Interviewer: The target is the regulatory protein SoxX from Paracoccaceae. Its site combines helices, a strand and a loop, with aromatic side chains beside acidic ones. Our binder is a nanobody.

Target: MADPAGGLRLLMIEQSGCSYCVAFNRDIAPIYEKTELGAAAPLFHADLREDMPDGVSLASKPFVTPTFILIGPDGQELSRLTGFPGEDFFWPFVEDMITQAQESLDQSALN

Starting binder: QVQLQESGGGLVQAGGSLRLSCAASGNYSSDYNGGWYRQAPGKEREFVAGILWDTRIAYADSVKGRFTISRDNAKNTVYLQMNSLKPEDTAVYYCAVIYSDGGSGADSPKYWGQGTQVTVSS

The predicted pose of the binder on its target:
Amino acid sequence: MADPAGGLRLLMIEQSGCSYCVAFNRDIAPIYEKTELGAAAPLFHADLREDMPDGVSLASKPFVTPTFILIGPDGQELSRLTGFPGEDFFWPFVEDMITQAQESLDQSALN
Amino acid sequence: QVQLQESGGGLVQAGGSLRLSCAASGNYSSDYNGGWYRQAPGKEREFVAGILWDTRIAYADSVKGRFTISRDNAKNTVYLQMNSLKPEDTAVYYCAVIYSDGGSGADSPKYWGQGTQVTVSS
């Protein structure tokens, strides 16, 4: 099993009454959790109207649900995907986010 | 209803360039995600490039630095500029457009083009 890439996590911002959030959690989240992407950046959740999880620092306050935010090892936001872009774009965009983060972490180790 | 028409494919020598266009017709909001996939013989269809409604862009690793995606909202057209083409870029290229406005997610209409052949000779 591959370990998460340096402590990456994918934060999903959601809220009660968000039909896209419900559909995502039903149809996509269980699959994501079983993928190599899910192993590299495990999914976790926060409610739009509540405090962010301890140790998480966002670049800006989210206001659309769902919003997907890639969180780095120090709890910092690395990138985000605002809204759900459809399944055909969700997967390649999240893969790009994670891959770029992994490459950046590797480059930082070399410097 | 929205229909997508790809153009710009063809035969080109390695190192050459092509520009693909994907023009949308019909009732069509400027709030959409657009992109390109490709499928080579005997291979699964793979993501090439995408541009989201909020202008975020992503590329497959195999094309980064060589391909550029762009959009002209006035013409409802998504472009893929392909430079430094290699024989391994040979494939049928498909345009995809998905409406996304933050709130319409899973039910968003999804449209695919018929595909345009790109052949890169060595």
């Amino acid at each position: 099993m591959a370990d998460p890439a340096g402590g990456l996590r994918l934060l999903m911002i959601e809220q009660s009454g968000c039909s896209y959030c419900v559909a995502f959690n039903r149809d996509i989240a269980p699959i994501y959790e079983k993928t190599e992407l899910g192993a590299a950046a495990p999914l976790f959740h926060a409610d739009l109207r509540e405090d962010m999880p301890d140790g998480v620092s966002l670049a800006s306050k989210p206001f659309v649900t769902p919003t997907f935010i890639l969180i780095g090892p120090d709890g910092q936001e690395l990138s985000r995907l605002t809204g759900f872009p459809g399944e055909d774009f969700f997967w390649p965009f999240v893969e790009d986010m994670i891959t770029q983060a992994q490459e950046s972490l590797d480059q930082s180790a070399l410097n | 209803q929205v229909q997508l028409q790809e153009s710009g494919g063809g035969l080109v020598q390695a190192g050459g360039s092509l520009r693909l266009s994907c023009a949308a017709s019909g009732n069509y909001s400027s709030d959409y995600n657009g992109g390109w996939y490709r499928q080579a013989p005997g291979k699964e269809r793979e993501f090439v490039a995408g541009i989201l409604w909020d202008t975020r862009i992503a590329y497959a690793d195999s094309v980064k630095g060589r391909f550029t995606i762009s959009r002209d909202n006035a013409k409802n057209t998504v472009y893929l500029q392909m430079n430094s083409l290699k024989p391994e870029d040979t494939a049928v290229y498909y345009c995809a457009v998905i409406y996304s406005d933050g709130g319409s997610g899973a039910d968003s209409p999804k449209y695919w083009g018929q595909g345009t052949q790109v052949t890169v000779s060595s």

How do they meet?

Designer: All structures and outcomes here are computed, not measured. With each chain numbered sequentially, binder Asn33, Phe47, Leu52, Arg56, Ala58 and Ile98 gather around target Phe89 and Phe93. From here on, substitutions are the binder's, and residues with three-letter names are the target's unless marked otherwise.

Interviewer: The first step is G34N in CDR1, which grazes Phe89, with R56K in CDR2, which rests on Phe93 and Met97. Is that a better binder?

Designer: No, it is predicted to be poorer, with no reliable pose. Lysine may cover those residues less well than arginine, but the substitutions cannot be separated.

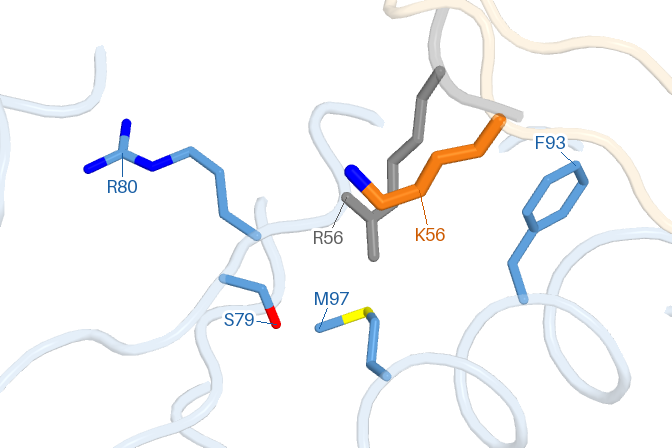
R56K near target Phe93 and Met97, with the old side chain gray, the new orange and target residues blue. Dashes in these pictures mark polar contacts in a single prediction; some don't hold up in repeat predictions, and the text doesn't count them.

Interviewer: Do G35S, D54V, A58K and G103D improve affinity? Position 58 contacts Phe93 and Asp96, 35 brushes Phe89, and the others lack steady partners.

Designer: No, predicted affinity is poorer. Without a dependable pose, the cause stays open.

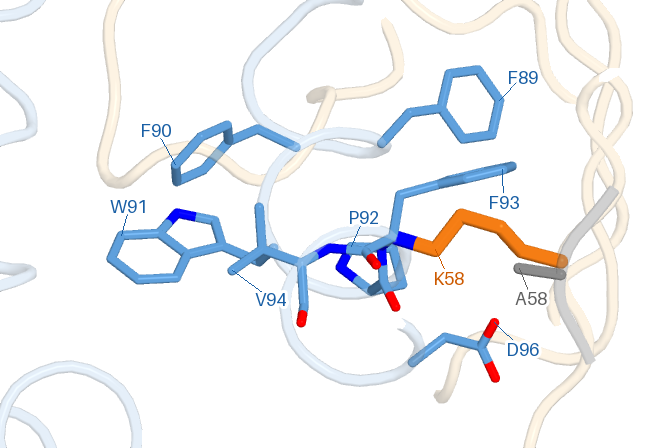
A58K overlaid on the earlier pose, near target Phe93 and Asp96.

Interviewer: Do I57L, A58K, I98L and S104Y help or harm? Position 58 meets Phe93 and Asp96, which 57 skims; in CDR3, 98 meets Phe89 and 104 grazes Tyr20.

Designer: They harm predicted binding and leave the pose uncertain. A58K recurs, so lysine may suit that spot poorly.

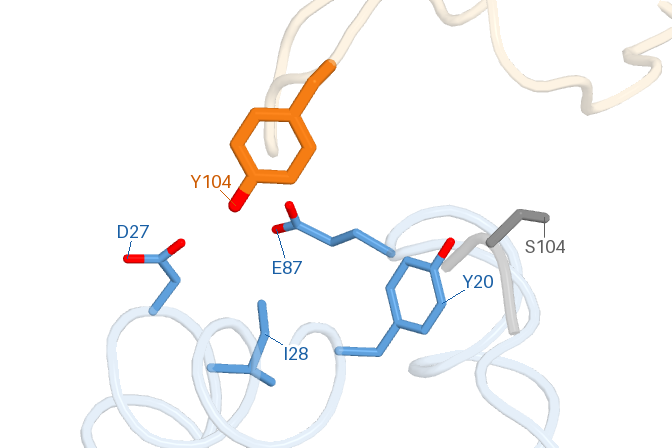
S104Y overlaid on the earlier pose, near target Tyr20 and Asp27.

Interviewer: Are G50V and G105M beneficial? The first glycine brushes Phe93; the second's backbone hydrogen-bonds to Tyr20.

Designer: No, they are modelled as detrimental. No clear pose emerges; added side chains might crowd the interface or restrict the backbone.

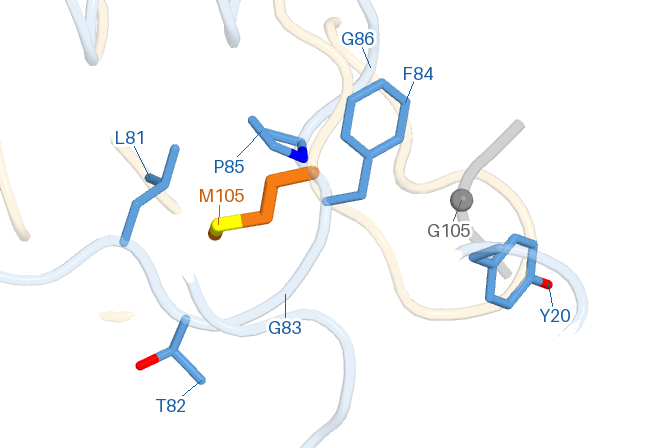
G105M overlaid on the earlier pose, near target Tyr20 and Phe84.

Interviewer: How would I98A and S108L fare in CDR3? Position 98 lies against Phe89, while 108 has no steady partner.

Designer: Far better than the start, by prediction, so this becomes the baseline. The pose shifts: binder Leu108 covers Tyr20, Phe84, Pro85 and Gly86, while binder Ala98 keeps Phe89 and binder Leu52 gains it. Leucine probably buries a hydrophobic patch that serine leaves open, and alanine may allow the shift.

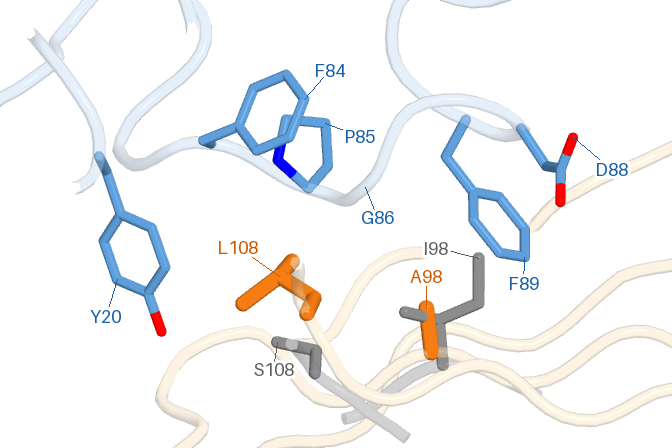
S108L and I98A near target Tyr20, Phe84, Pro85 and Phe89.

Interviewer: Do N33D, I51V, A96K and G103R make a better binder? Position 33 hydrogen-bonds to Pro85's backbone and contacts Phe89; the others graze Phe93, Phe89 and Tyr20, respectively.

Designer: No, a poorer one is predicted. Binder Lys96 gains a salt bridge to Asp88, but the Pro85 bond disappears and binder Leu108 loses Tyr20 and Phe84, which may outweigh it.

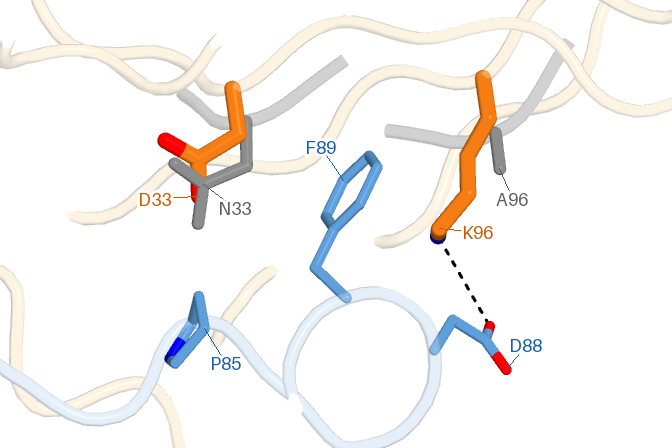
N33D and A96K near target Pro85, Asp88 and Phe89.

Interviewer: Do G50N, R56G, S100T and G105R raise affinity? Binder Arg56 hydrogen-bonds to Arg80's backbone and covers Phe93 and Met97; the rest touch only lightly.

Designer: No, computed affinity is far poorer, with no trustworthy pose. Removing that arginine plausibly contributes.

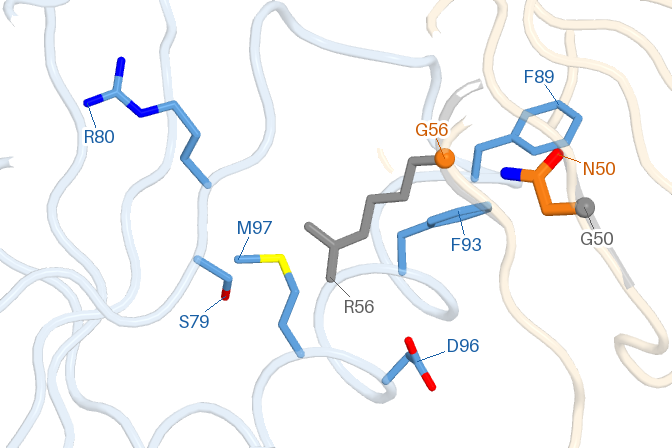
R56G and G50N overlaid on the earlier pose, near target Arg80, Phe93 and Met97.

Interviewer: Do S100W, G102D, G103H and G105K help or harm? The serine skims Phe84, and the glycines skim Tyr20.

Designer: Neither, in the prediction, so the baseline stays. Position 102 loses contact and the others remain marginal, suggesting this stretch tolerates bulk without using it.

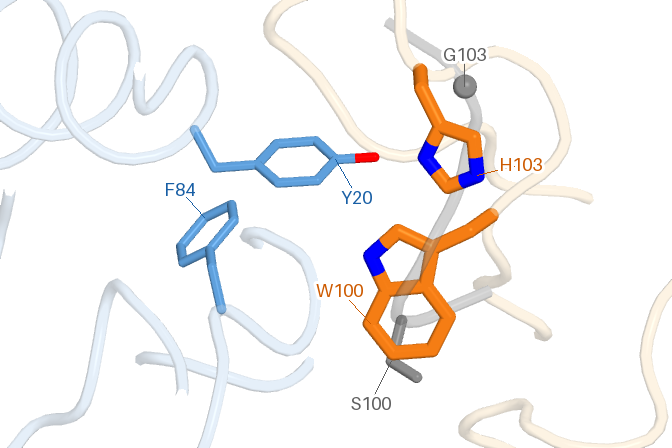
S100W and G103H near target Tyr20 and Phe84, with the old binder overlaid on the new pose.

Interviewer: Are N33D, L52G, R56P and A96L beneficial? Positions 33 and 56 hydrogen-bond to the target's backbone, 52 covers Phe89 and Phe93, and 96 brushes Phe89.

Designer: No, they are predicted to be detrimental. A shifted pose adds contacts with Leu81 and Thr82, but both backbone bonds go, and 52 and 56 stop packing against Phe93. Those losses probably dominate.

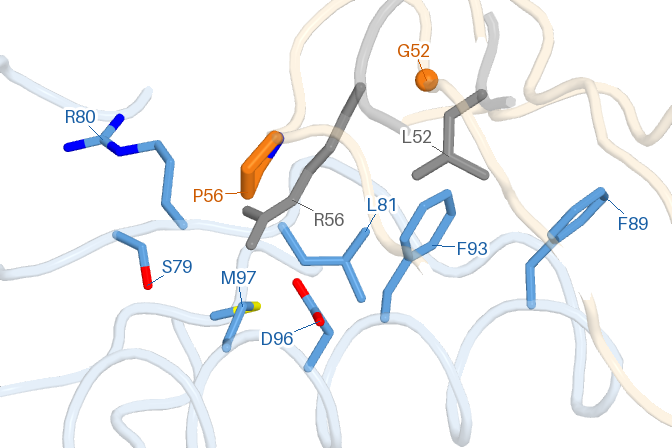
R56P and L52G near target Arg80, Phe93 and Met97.

Interviewer: How would L52A and G102Q fare? The leucine lies on Phe89 and Phe93; the glycine grazes Tyr20.

Designer: The expected binding is far worse, and the pose is unresolved. Alanine is probably too short to cover those rings.

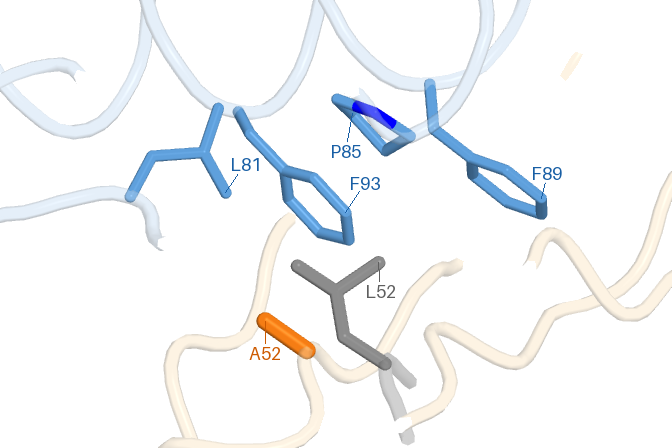
L52A near target Phe89 and Phe93.

Interviewer: Is the binder better with G34A, S100A, D101R and G105R? These positions only brush Phe89, Phe84, Tyr20 and Ser19.

Designer: No, it is modelled as poorer. The new side chains add no firm contact, and binder Leu108 loses Tyr20 and Phe84, a possible indirect cost.

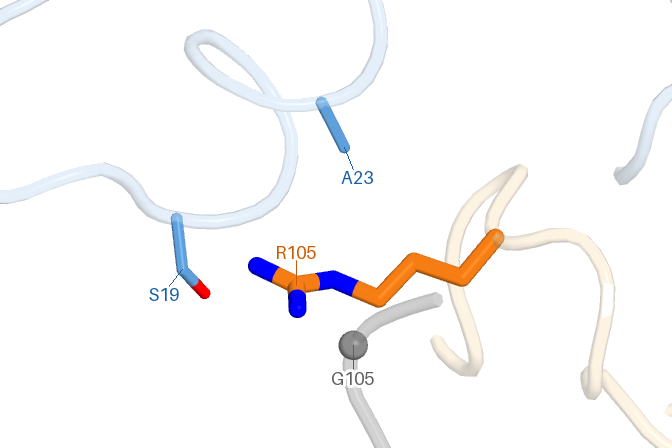
G105R near target Ser19 and Ala23, with the old binder overlaid on the new pose.

Interviewer: Do N33A and L108P improve affinity? Position 33 bonds to Pro85, and 108 covers the Tyr20 and Phe84 patch.

Designer: No, predicted affinity drops. Proline keeps the patch, but the Pro85 bond goes, binder Leu52 leaves Phe89, and binder Asp107 approaches Glu87. Charge repulsion or a constrained loop could be responsible.

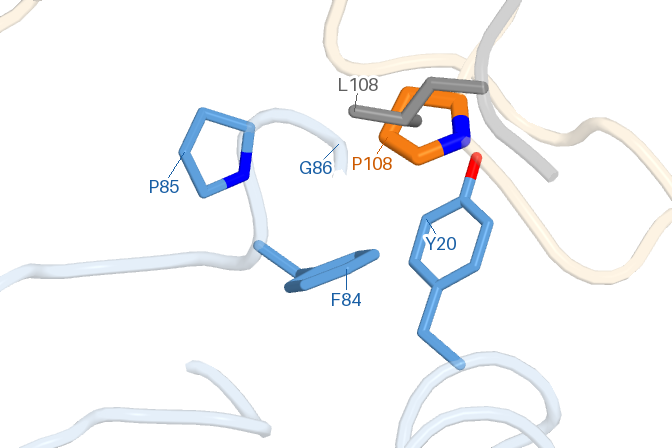
L108P near target Tyr20, Phe84, Pro85 and Gly86.

Interviewer: Do N33A, T55G, A58L and S100D help or harm? Position 33 bonds to Pro85, 55 is unengaged, 58 meets Phe93 and Asp96, and 100 skims Phe84.

Designer: They help predicted binding and join the baseline. Binder Leu58 adds Pro92, and binder Asp100 hydrogen-bonds to Tyr20. Together they may repay the lost Pro85 bond and some lost packing elsewhere.

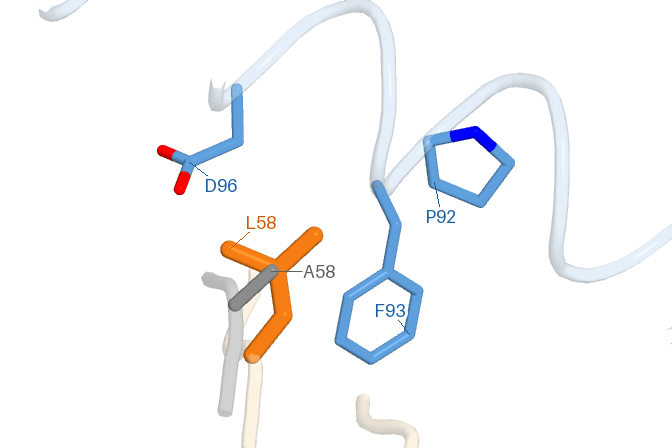
A58L near target Pro92, Phe93 and Asp96.

Interviewer: Are R56I and D100I beneficial? These positions hydrogen-bond to Arg80 and Tyr20, and 56 also rests on Phe93.

Designer: No, they are computed to be detrimental. The pose shifts and both bonds vanish, although binder Ile56 keeps Phe93. Hydrophobic contact alone seems insufficient here.

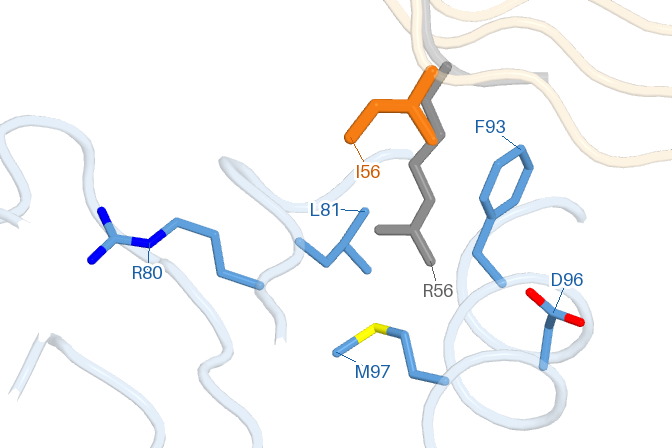
R56I near target Arg80 and Phe93.

Interviewer: How would G35F and L108P fare? The glycine grazes Phe89; the leucine now contacts Ala23, Ile28 and Phe84.

Designer: Far worse than the baseline, by prediction, with no convincing pose. Proline is again suspect, and phenylalanine may crowd Phe89.

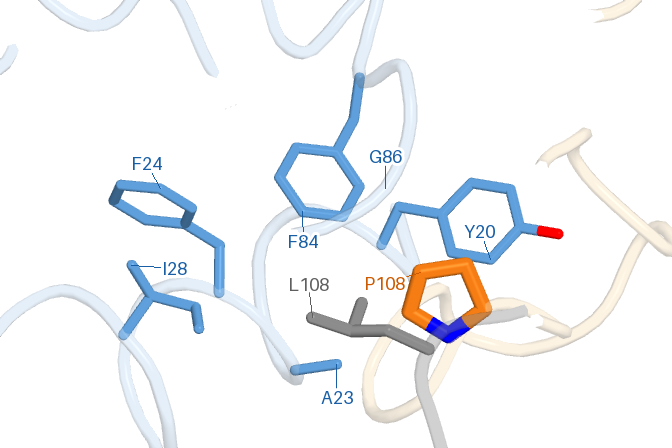
L108P overlaid on the earlier pose, near target Ala23, Ile28 and Phe84.

Interviewer: Do G34S, G35R, L52V and D100F give a better binder? Both glycines brush Phe89, 52 covers Phe93, and 100 bonds to Tyr20.

Designer: No, a far poorer one is predicted, and its placement is uncertain. Bulk at 35, shorter reach at 52 and a ring unable to keep the Tyr20 bond could all contribute.

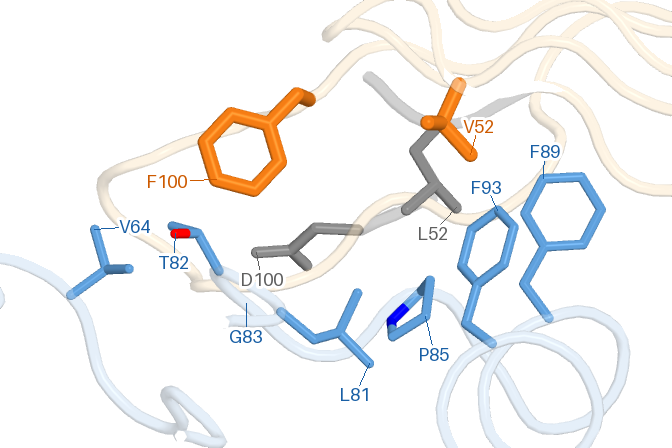
L52V and D100F near target Pro85, Phe89 and Phe93.

Interviewer: Do D107R and K110S in CDR3 raise affinity? The aspartate has no steady partner; the lysine forms a salt bridge with Glu87.

Designer: Yes, predicted affinity improves, and both are kept. Binder Arg107 pairs with Asp27 despite nearby Arg26, binder Ser110 hydrogen-bonds to Asp88, and binder Leu108 regains Tyr20. Reversing the charge at 107 probably suits this acidic edge.

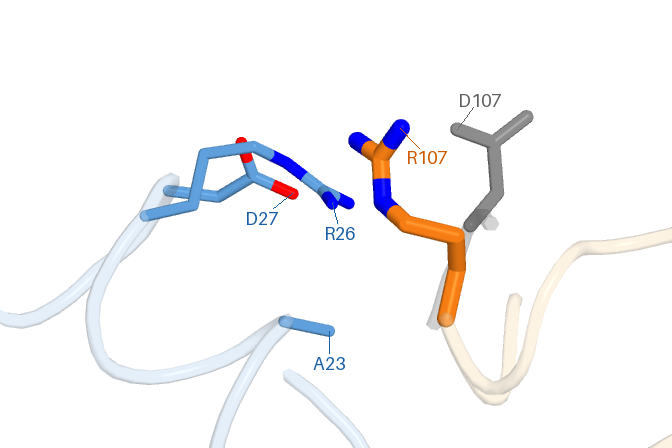
D107R near target Ala23, Arg26 and Asp27.

Interviewer: Are S29F, D31I and G34M in CDR1, with Y99A in CDR3, beneficial? Only 34 reaches the target, grazing Phe89.

Designer: Yes, they are predicted to be beneficial and carry forward. Binder Met34 still only grazes Phe89 and the others remain unengaged, so the contacts do not explain the gain.

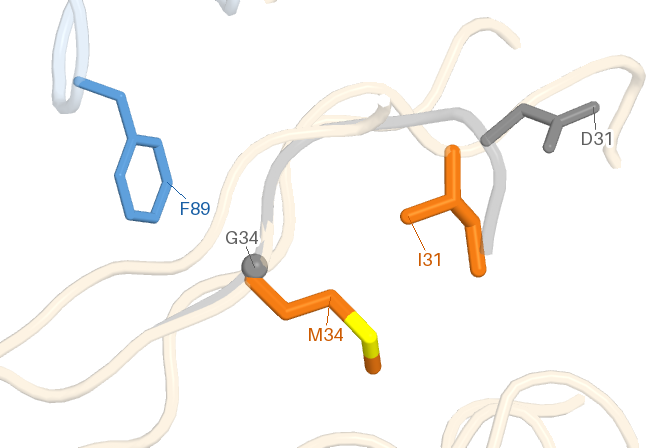
G34M and D31I, shown with target Phe89.

Interviewer: Which design is best overall?

Designer: That last one, which has a confidently modelled interface and is predicted to bind far better than the start: QVQLQESGGGLVQAGGSLRLSCAASGNYFSIYAMGWYRQAPGKEREFVAGILWDGRILYADSVKGRFTISRDNAKNTVYLQMNSLKPEDTAVYYCAVAADDGGSGARLPSYWGQGTQVTVSS

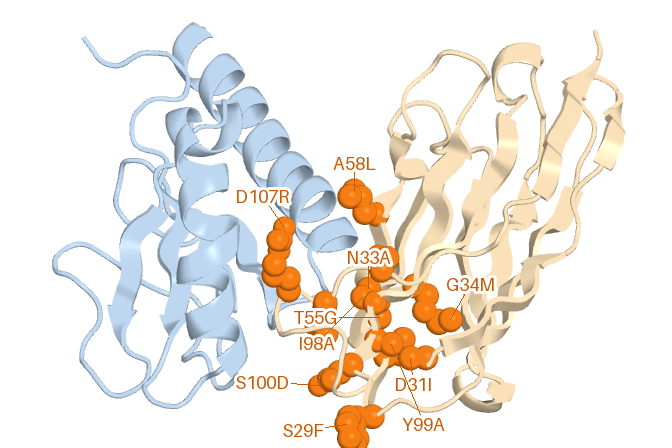
The final complex, with the target pale blue, the binder pale orange and side chains that differ from the start as orange spheres.

Interviewer: What does this target want from a binder?

Designer: The predictions favor hydrophobic cover for its aromatic residues. Binder Phe47, Leu52 and Leu58 cover Phe89, Pro92 and Phe93, small alanines at 33, 96 and 98 fit around Phe89, and binder Leu108 covers Tyr20 and Phe84.

Around that core, they favor polar partners: arginine at 56 for Arg80's backbone, aspartate at 100 for Tyr20, serine at 110 for Asp88, and arginine at 107, which ends up lying against Asp27 and pairing with Glu87.

They disfavor shortening 52, replacing the arginine at 56, enlarging the glycines at 35 or 50, and placing lysine at 58 or proline at 108. Every step changes several residues, so each single-position preference remains an inference.